Engineer: The target is an HNH endonuclease from Eggerthellaceae.

Target sequence: MLRSCPACGRIHDSRIKCRRKQYAPRESRASKYRSTGDWQRTRNEVRDLDLNMCVVCRSLGDVTTDGLGVHHIVPLEEDFDLRNDLGNCITLCSMHHEEAERGDISRSALRDLIERYRTRE

Starting minibinder: MVKRILKAIEKFLKRLSKEELIAAFGNEEIKDRYFEEFLAENPSARRYKKARLMFFLHINAAGRKALAQ

Computed backbone of the complex, before any changes:
Amino acid sequence: MLRSCPACGRIHDSRIKCRRKQYAPRESRASKYRSTGDWQRTRNEVRDLDLNMCVVCRSLGDVTTDGLGVHHIVPLEEDFDLRNDLGNCITLCSMHHEEAERGDISRSALRDLIERYRTRE
Amino acid sequence: MVKRILKAIEKFLKRLSKEELIAAFGNEEIKDRYFEEFLAENPSARRYKKARLMFFLHINAAGRKALAQ
């Protein structure tokens, strides 16, 4: 009995278990996600929550509104289920974004900034 | 709305002299007066809950920069 395989999409006998596993690498899945409408909506919401400024610069008494990106604190490659979690996304200028990617700014420090600034105070 | 208010704040603060920015830095009454002038020129900002916070963050940063010059 031939039918389209739900695992790989090729036509073969449905009584034979498909050995082919179709997993995109985590980096590939992350690249595809970043071009989605879900990401655009999440990024825009995070930017609005962060007053369209770098949150780390704000903590230092500065305002930086150019060259902003939205950083995933837990990378997409480590936990893809957090991709749209507003508590995992923070607005950073290019300099601080690069520092966060290198680990020079800890995840706990970034989470503390979100907690401090996005709640009412 | 945040981007619109950001642009309006930047435009307003661009009109202040270095001396005016320094005078506002560390004087809450002067900053509040400038904020009321900002609201008079940008009445839609009155509906944005965080307008005062954004304004104070920007004018304080501008004043710190002016002092460093």

Analyst: Every structure and effect we discuss comes from computational prediction rather than measurement.

Engineer: The first round makes S44E, Y48F and L57I in the binder. Ser44 has no steady contact, Tyr48 grazes target Leu51, and Leu57 rests against target Met53 and Arg58. What happens?

Analyst: The variant ranks lower, so the starting design remains our template, the best so far. Ile57 keeps both partners, Glu44 and Phe48 make no steady contact, and binder Lys50 gains a hydrogen bond to target Thr119. These contacts don't explain the drop.

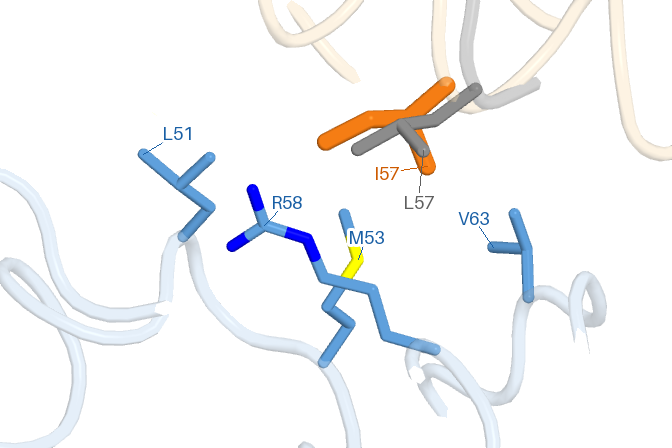
L57I near target Leu51, Met53, Arg58 and Val63, with the old side chain gray, the new one orange and target residues blue. Here and below, any dashes link polar atoms that lie close in one sampled model; the text goes by what most predictions agree on, which may be fewer bonds.

Engineer: What about M54E with H58Y? Both are in binder helix 5, where Met54 meets target Leu51 and His58 meets target Val63.

Analyst: They are predicted to destabilize the complex severely, leaving no reliable pose. A charged glutamate against a leucine is a plausible cause, though this round can't separate the two substitutions.

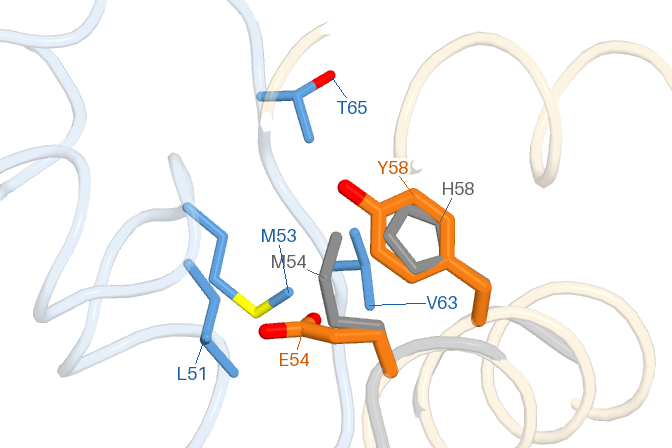
H58Y and M54E laid onto the template's pose, near target Leu51, Met53, Val63 and Thr65.

Engineer: Next are E10L, L53A and H58N. Glu10 hydrogen-bonds to target Thr65, Leu53 lies against target Leu51, and His58 against target Val63.

Analyst: This ranks far lower, and the binder can't be placed with confidence. Leucine's side chain cannot hydrogen-bond, and the other two replacements are smaller, so several contacts may weaken together.

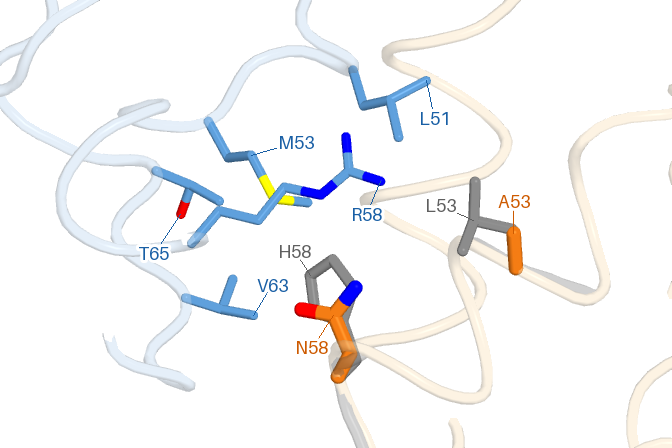
H58N and L53A laid onto the template's pose, near target Leu51, Met53, Arg58, Val63 and Thr65.

Engineer: And H58Y alone, replacing the histidine that touches target Val63?

Analyst: It ranks about level, and the template stays. Tyr58 still meets Val63, while binder Leu6 picks up target Asn52 and Glu10 loses its bond to target Thr65. Since tyrosine is tolerated, M54E probably drove the earlier pair's decline.

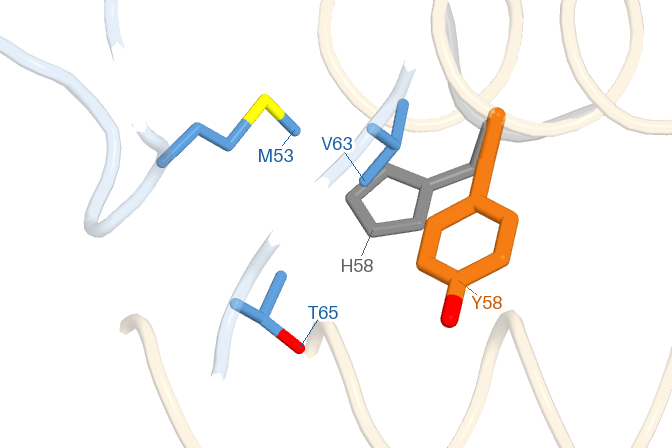
H58Y beside target Met53, Val63 and Thr65.

Engineer: Now K49R and A61G. Lys49 is a loop residue without a steady partner, and Ala61, in helix 5, sits against target Asp62 and Val63.

Analyst: Predicted binding diminishes sharply, with no dependable pose. Glycine removes the contacting methyl group and tends to loosen helices, which makes it the likelier cause, although it isn't tested alone.

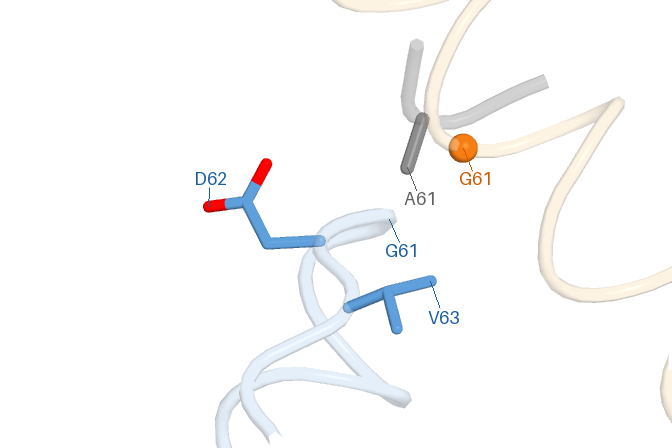
A61G beside target Gly61, Asp62 and Val63.

Engineer: How do K3L, R15K and H58M fare? Lys3 touches target Asn52 and lies near the like-charged target Arg47. Arg15 has no steady contact, and His58 leans on target Val63.

Analyst: Together they are predicted to stabilize the complex, giving a new template. Met58 reaches target Met53 as well as Val63, Leu3 just brushes Asn52, and Lys15 stays uninvolved. Binder Leu6 gains Asn52, while Ala61 loses target Asp62. Wider nonpolar contact and less charge repulsion could both contribute.

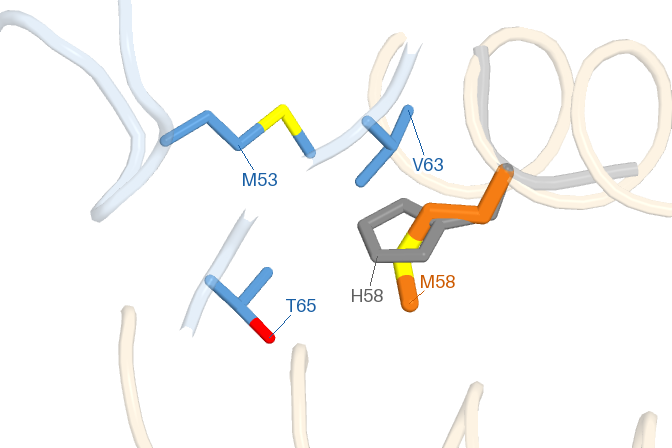
H58M beside target Met53, Val63 and Thr65.

Engineer: Then come L6H, L57P and R64H. Leu6 contacts target Asn52 and Thr65, and Leu57 target Met53 and Arg58. Arg64 lies along target Gly61 and hydrogen-bonds to its backbone.

Analyst: The trio ranks far below the template and yields no trustworthy pose. Proline probably disrupts helix 5, and the histidines may be poor stand-ins for leucine's nonpolar surface and arginine's reach.

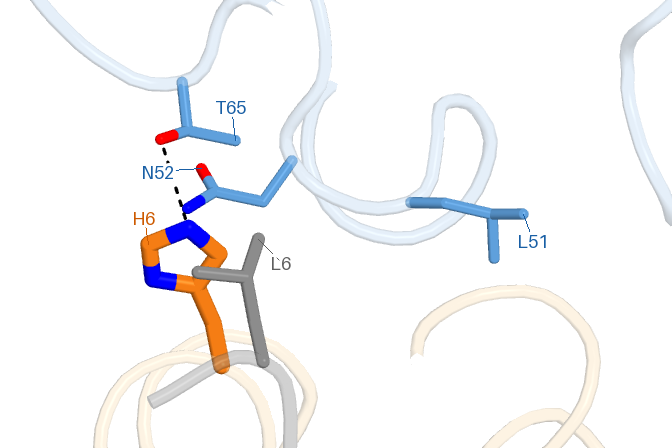
L6H near target Leu51, Asn52 and Thr65.

Engineer: What of L3V, K50E and A61L? Leu3 skims target Asn52, the loop residue Lys50 rests on target Leu51, and Ala61 on target Val63.

Analyst: They are predicted to diminish binding greatly. Each new residue keeps its predecessor's partner, but binder Met58 loses Val63. The bulkier Leu61 may displace it, and Glu50 brings negative charge toward an area that includes target Glu121.

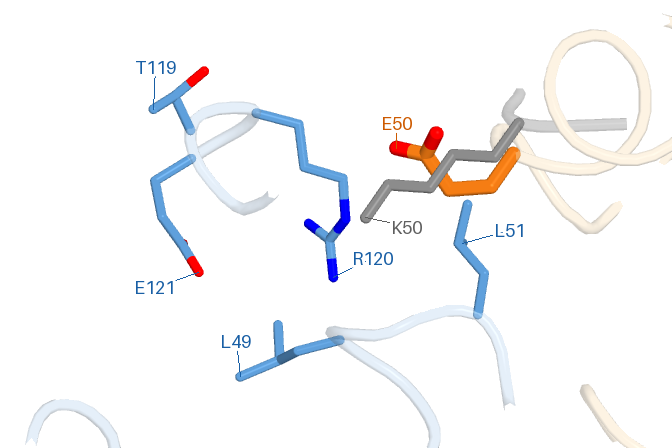
K50E near target Leu49, Leu51, Thr119, Arg120 and Glu121.

Engineer: Take V2M, L6R and L57Y. In helix 1, Val2 touches target Asp48, Leu51 and Asn52, and Leu6 touches target Asn52 and Thr65. Leu57 lies against target Met53 and Arg58.

Analyst: The ranking falls steeply, and no convincing pose emerges. All three replacements are larger and one is charged, so crowding is a reasonable guess, with no single culprit.

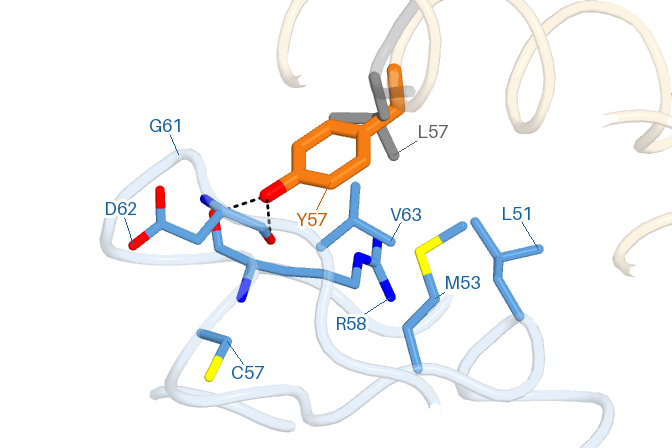
L57Y among target Leu51, Met53, Arg58, Asp62 and Val63.

Engineer: And E10V, L53M and A61R? Glu10 bonds to target Thr65, Leu53 contacts target Leu51, and Ala61 contacts target Val63.

Analyst: The set is predicted to destabilize the complex heavily, and the binder's placement becomes uncertain. Valine gives up the side-chain hydrogen bond, and arginine may be too large for alanine's spot, despite the acidic target Asp62 nearby.

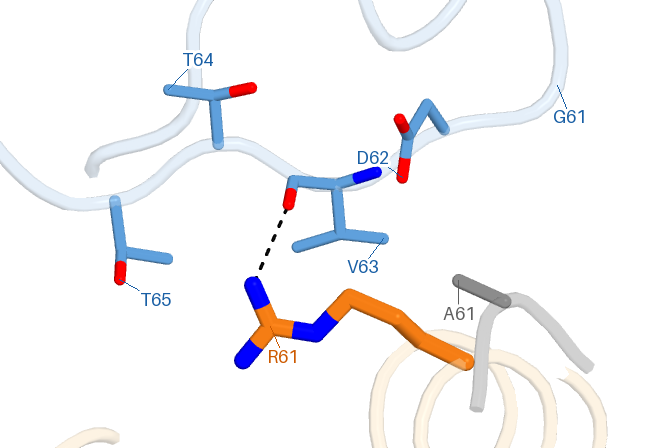
A61R near target Gly61, Asp62, Val63 and Thr65.

Engineer: This round pairs L57V with R64Y. Leu57 meets target Met53 and Arg58, while Arg64 touches target Gly61 and bonds to its backbone.

Analyst: The pair ranks lower. Val57 keeps both partners, but Tyr64 makes no such bond and only grazes target Leu60 and Gly61. Binder Val2 loses target Asp48 and Leu51, and Leu6 loses target Asn52. Binder Lys50 gains a salt bridge and a backbone hydrogen bond with Asp48, apparently too little to compensate.

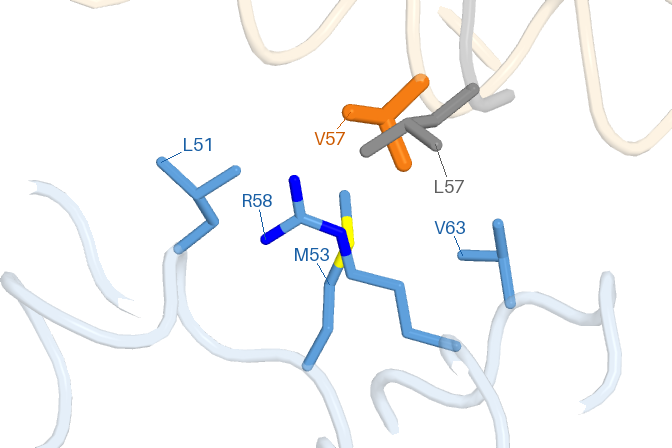
L57V near target Leu51, Met53, Arg58 and Val63.

Engineer: What about E10Q with L57I? Glu10 hydrogen-bonds to target Thr65, and Leu57 sits on target Met53 and Arg58.

Analyst: They are predicted to boost binding, and both enter the template. Gln10 keeps the bond without the charge, Ile57 keeps both partners, and binder Ala61 regains target Asp62. A subtly better fit is possible, but L57I also appeared in the lower-ranking first round, so neither substitution can take sole credit.

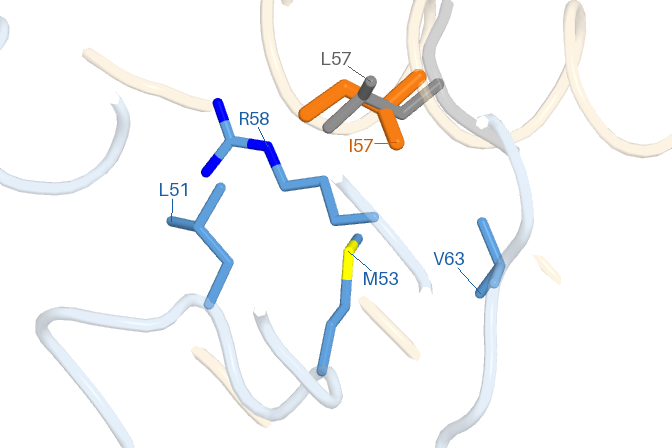
L57I beside target Leu51, Met53, Arg58 and Val63.

Engineer: Next are L6M, I57V and R64F. Leu6 touches target Asn52 and Thr65, Ile57 target Met53 and Arg58, and Arg64 lies on target Gly61, bonding to its backbone.

Analyst: That combination ranks much lower. Met6 adds Met53 and Val57 keeps its partners, but Phe64 touches Gly61 without the bond. Binder Gln10 loses its bond to Thr65, and Val2 again leaves target Asp48 and Leu51 as Lys50 pairs with Asp48. Both rounds combining Val57 with an aromatic residue 64 show that shift, suggesting that helix 5 influences how helix 1 sits.

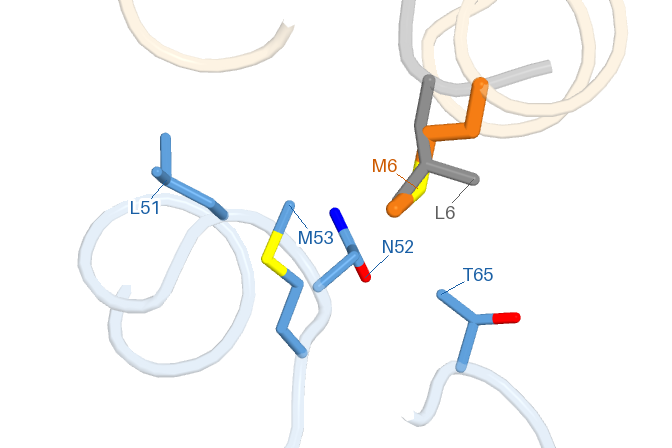
L6M near target Leu51, Asn52, Met53 and Thr65.

Engineer: Consider L6V, K50R and A61E. Leu6 contacts target Asn52 and Thr65, Lys50 target Leu51, and Ala61 target Asp62 and Val63.

Analyst: A large loss of binding is predicted. Arg50 adds a hydrogen bond to target Thr119, and Glu61 one to Val63's backbone. However, Glu61 sits near the like-charged Asp62, Val6 loses Asn52, and binder Arg64 no longer rests against target Gly61. Repulsion and poorer packing may outweigh the new bonds.

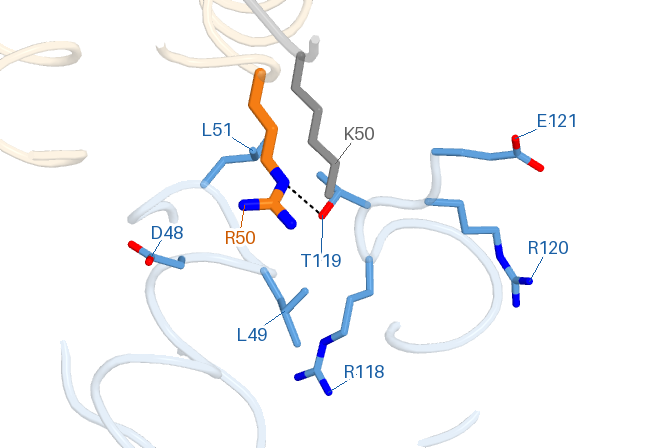
K50R near target Asp48, Leu51, Thr119 and Glu121.

Engineer: What does L53E do alone? Binder Leu53 lies against target Leu51.

Analyst: It is predicted to destabilize the complex. Glu53 forms a salt bridge with target Arg58 but gives up Leu51. Covering that leucine seems to be worth more than the charge pair.

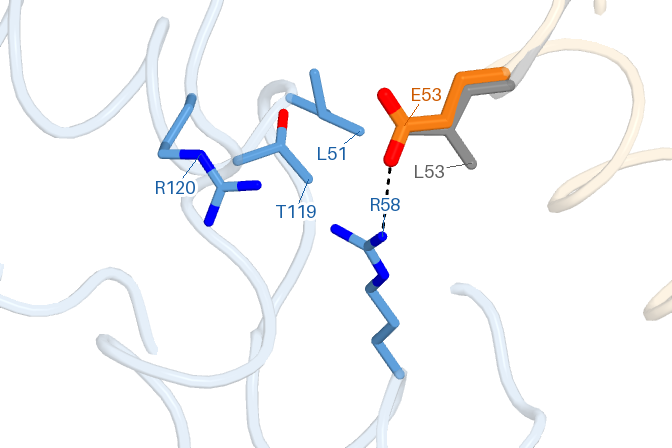
L53E near target Leu51, Arg58, Thr119 and Arg120.

Engineer: And R33K, in helix 3, where Arg33 has no steady contact with the target?

Analyst: The ranking is essentially unchanged, so the template keeps arginine. Lys33 makes no steady contact either, and preserving charge away from the interface probably disturbs little.

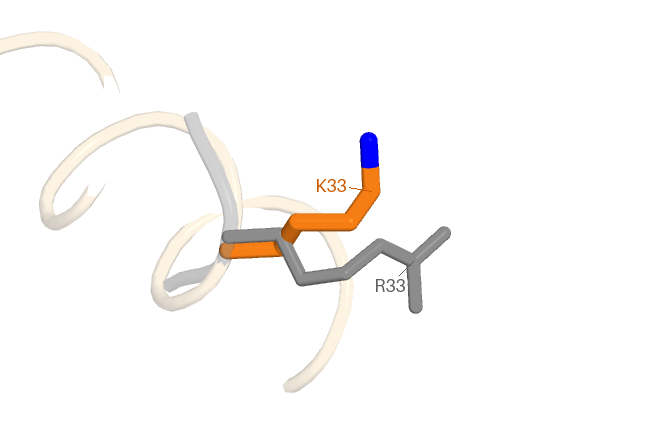
R33K, with no target residue close enough to be drawn.

Engineer: How about Y48I? This binder loop tyrosine lightly touches target Asp48 and Leu51.

Analyst: It ranks below the template. Ile48 has no steady contact, and binder Val2 loses target Asn52, though Lys50 gains a bond to Asp48's backbone. Phenylalanine here also lost contact in a lower-ranking variant, so tyrosine may help position this edge of the interface.

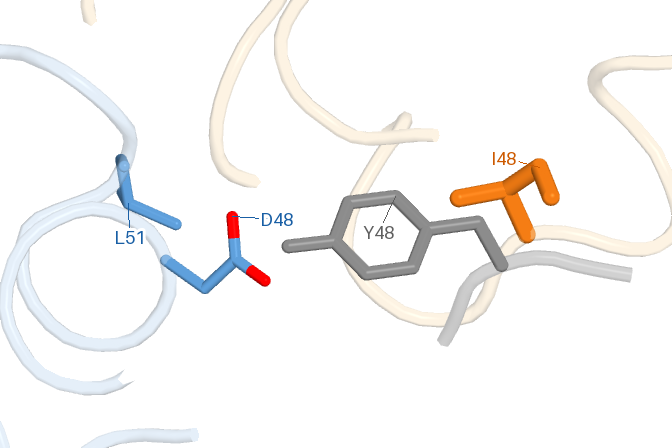
Y48I near target Asp48 and Leu51.

Engineer: Now I5T, in helix 1. Ile5 has no steady target contact.

Analyst: This substitution is predicted to stabilize the complex and joins the template. Thr5 makes no steady contact either, so the contacts offer no explanation.

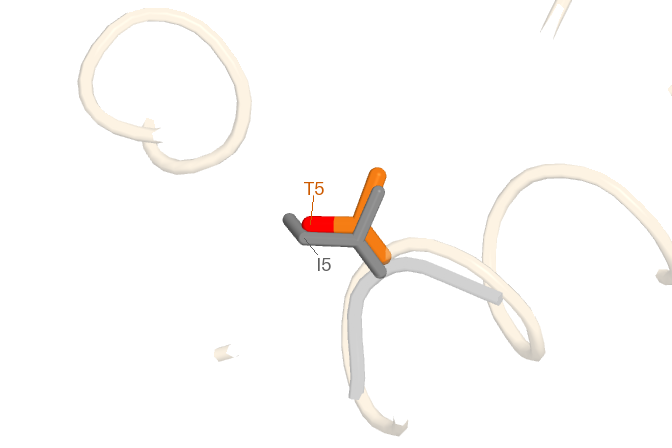
I5T, with no target residue near enough to be shown.

Engineer: Which design comes out best overall?

Analyst: That latest template, carrying K3L, I5T, E10Q, R15K, L57I and H58M. It ranks far higher than the start, and its interface is predicted with confidence.

Final sequence: MVLRTLKAIQKFLKKLSKEELIAAFGNEEIKDRYFEEFLAENPSARRYKKARLMFFIMINAAGRKALAQ

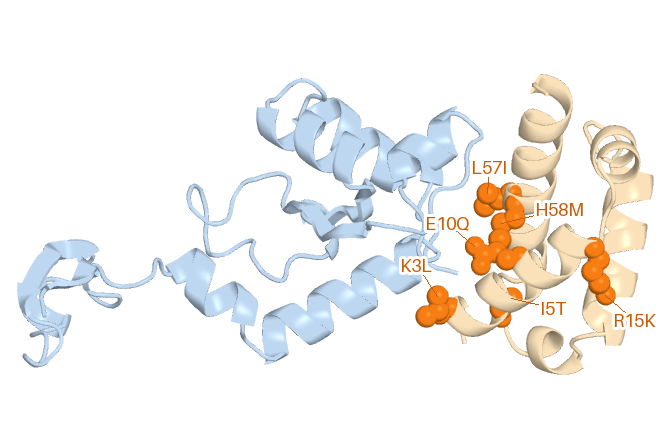
The whole final complex, with the target pale blue, the binder pale orange and side chains that differ from the start as orange spheres.

Engineer: So what does this target want from a binder?

Analyst: The predictions favor mostly nonpolar coverage of target Leu51, Met53 and Val63. Binder Val2, Met54 and the long side chain of Lys50 meet Leu51, with Val2 also touching target Asp48 and Lys50 target Glu121. Ile57 spans target Met53 and Arg58, the flexible Met58 spans Met53 and Val63, and Leu6 covers target Asn52 and Thr65. At the edge, they favor a small alanine at binder position 61, against target Asp62 and Val63, and arginine at 64, against target Gly61.

They also favor keeping binder Tyr48 and Leu53, a neutral residue at 3 and glutamine at 10, although none of these is among the final model's main contacts and the last two arrived with other substitutions.

They disfavor glutamate at binder position 53 and probably 54. On the weaker evidence of grouped substitutions, they also disfavor glutamate at 50, proline, valine or tyrosine at 57, glycine or larger residues at 61, and replacing Leu6 or Arg64. Extra hydrogen bonds and salt bridges repeatedly appear in lower-ranking designs, so the predictions favor preserving the close nonpolar fit over adding them.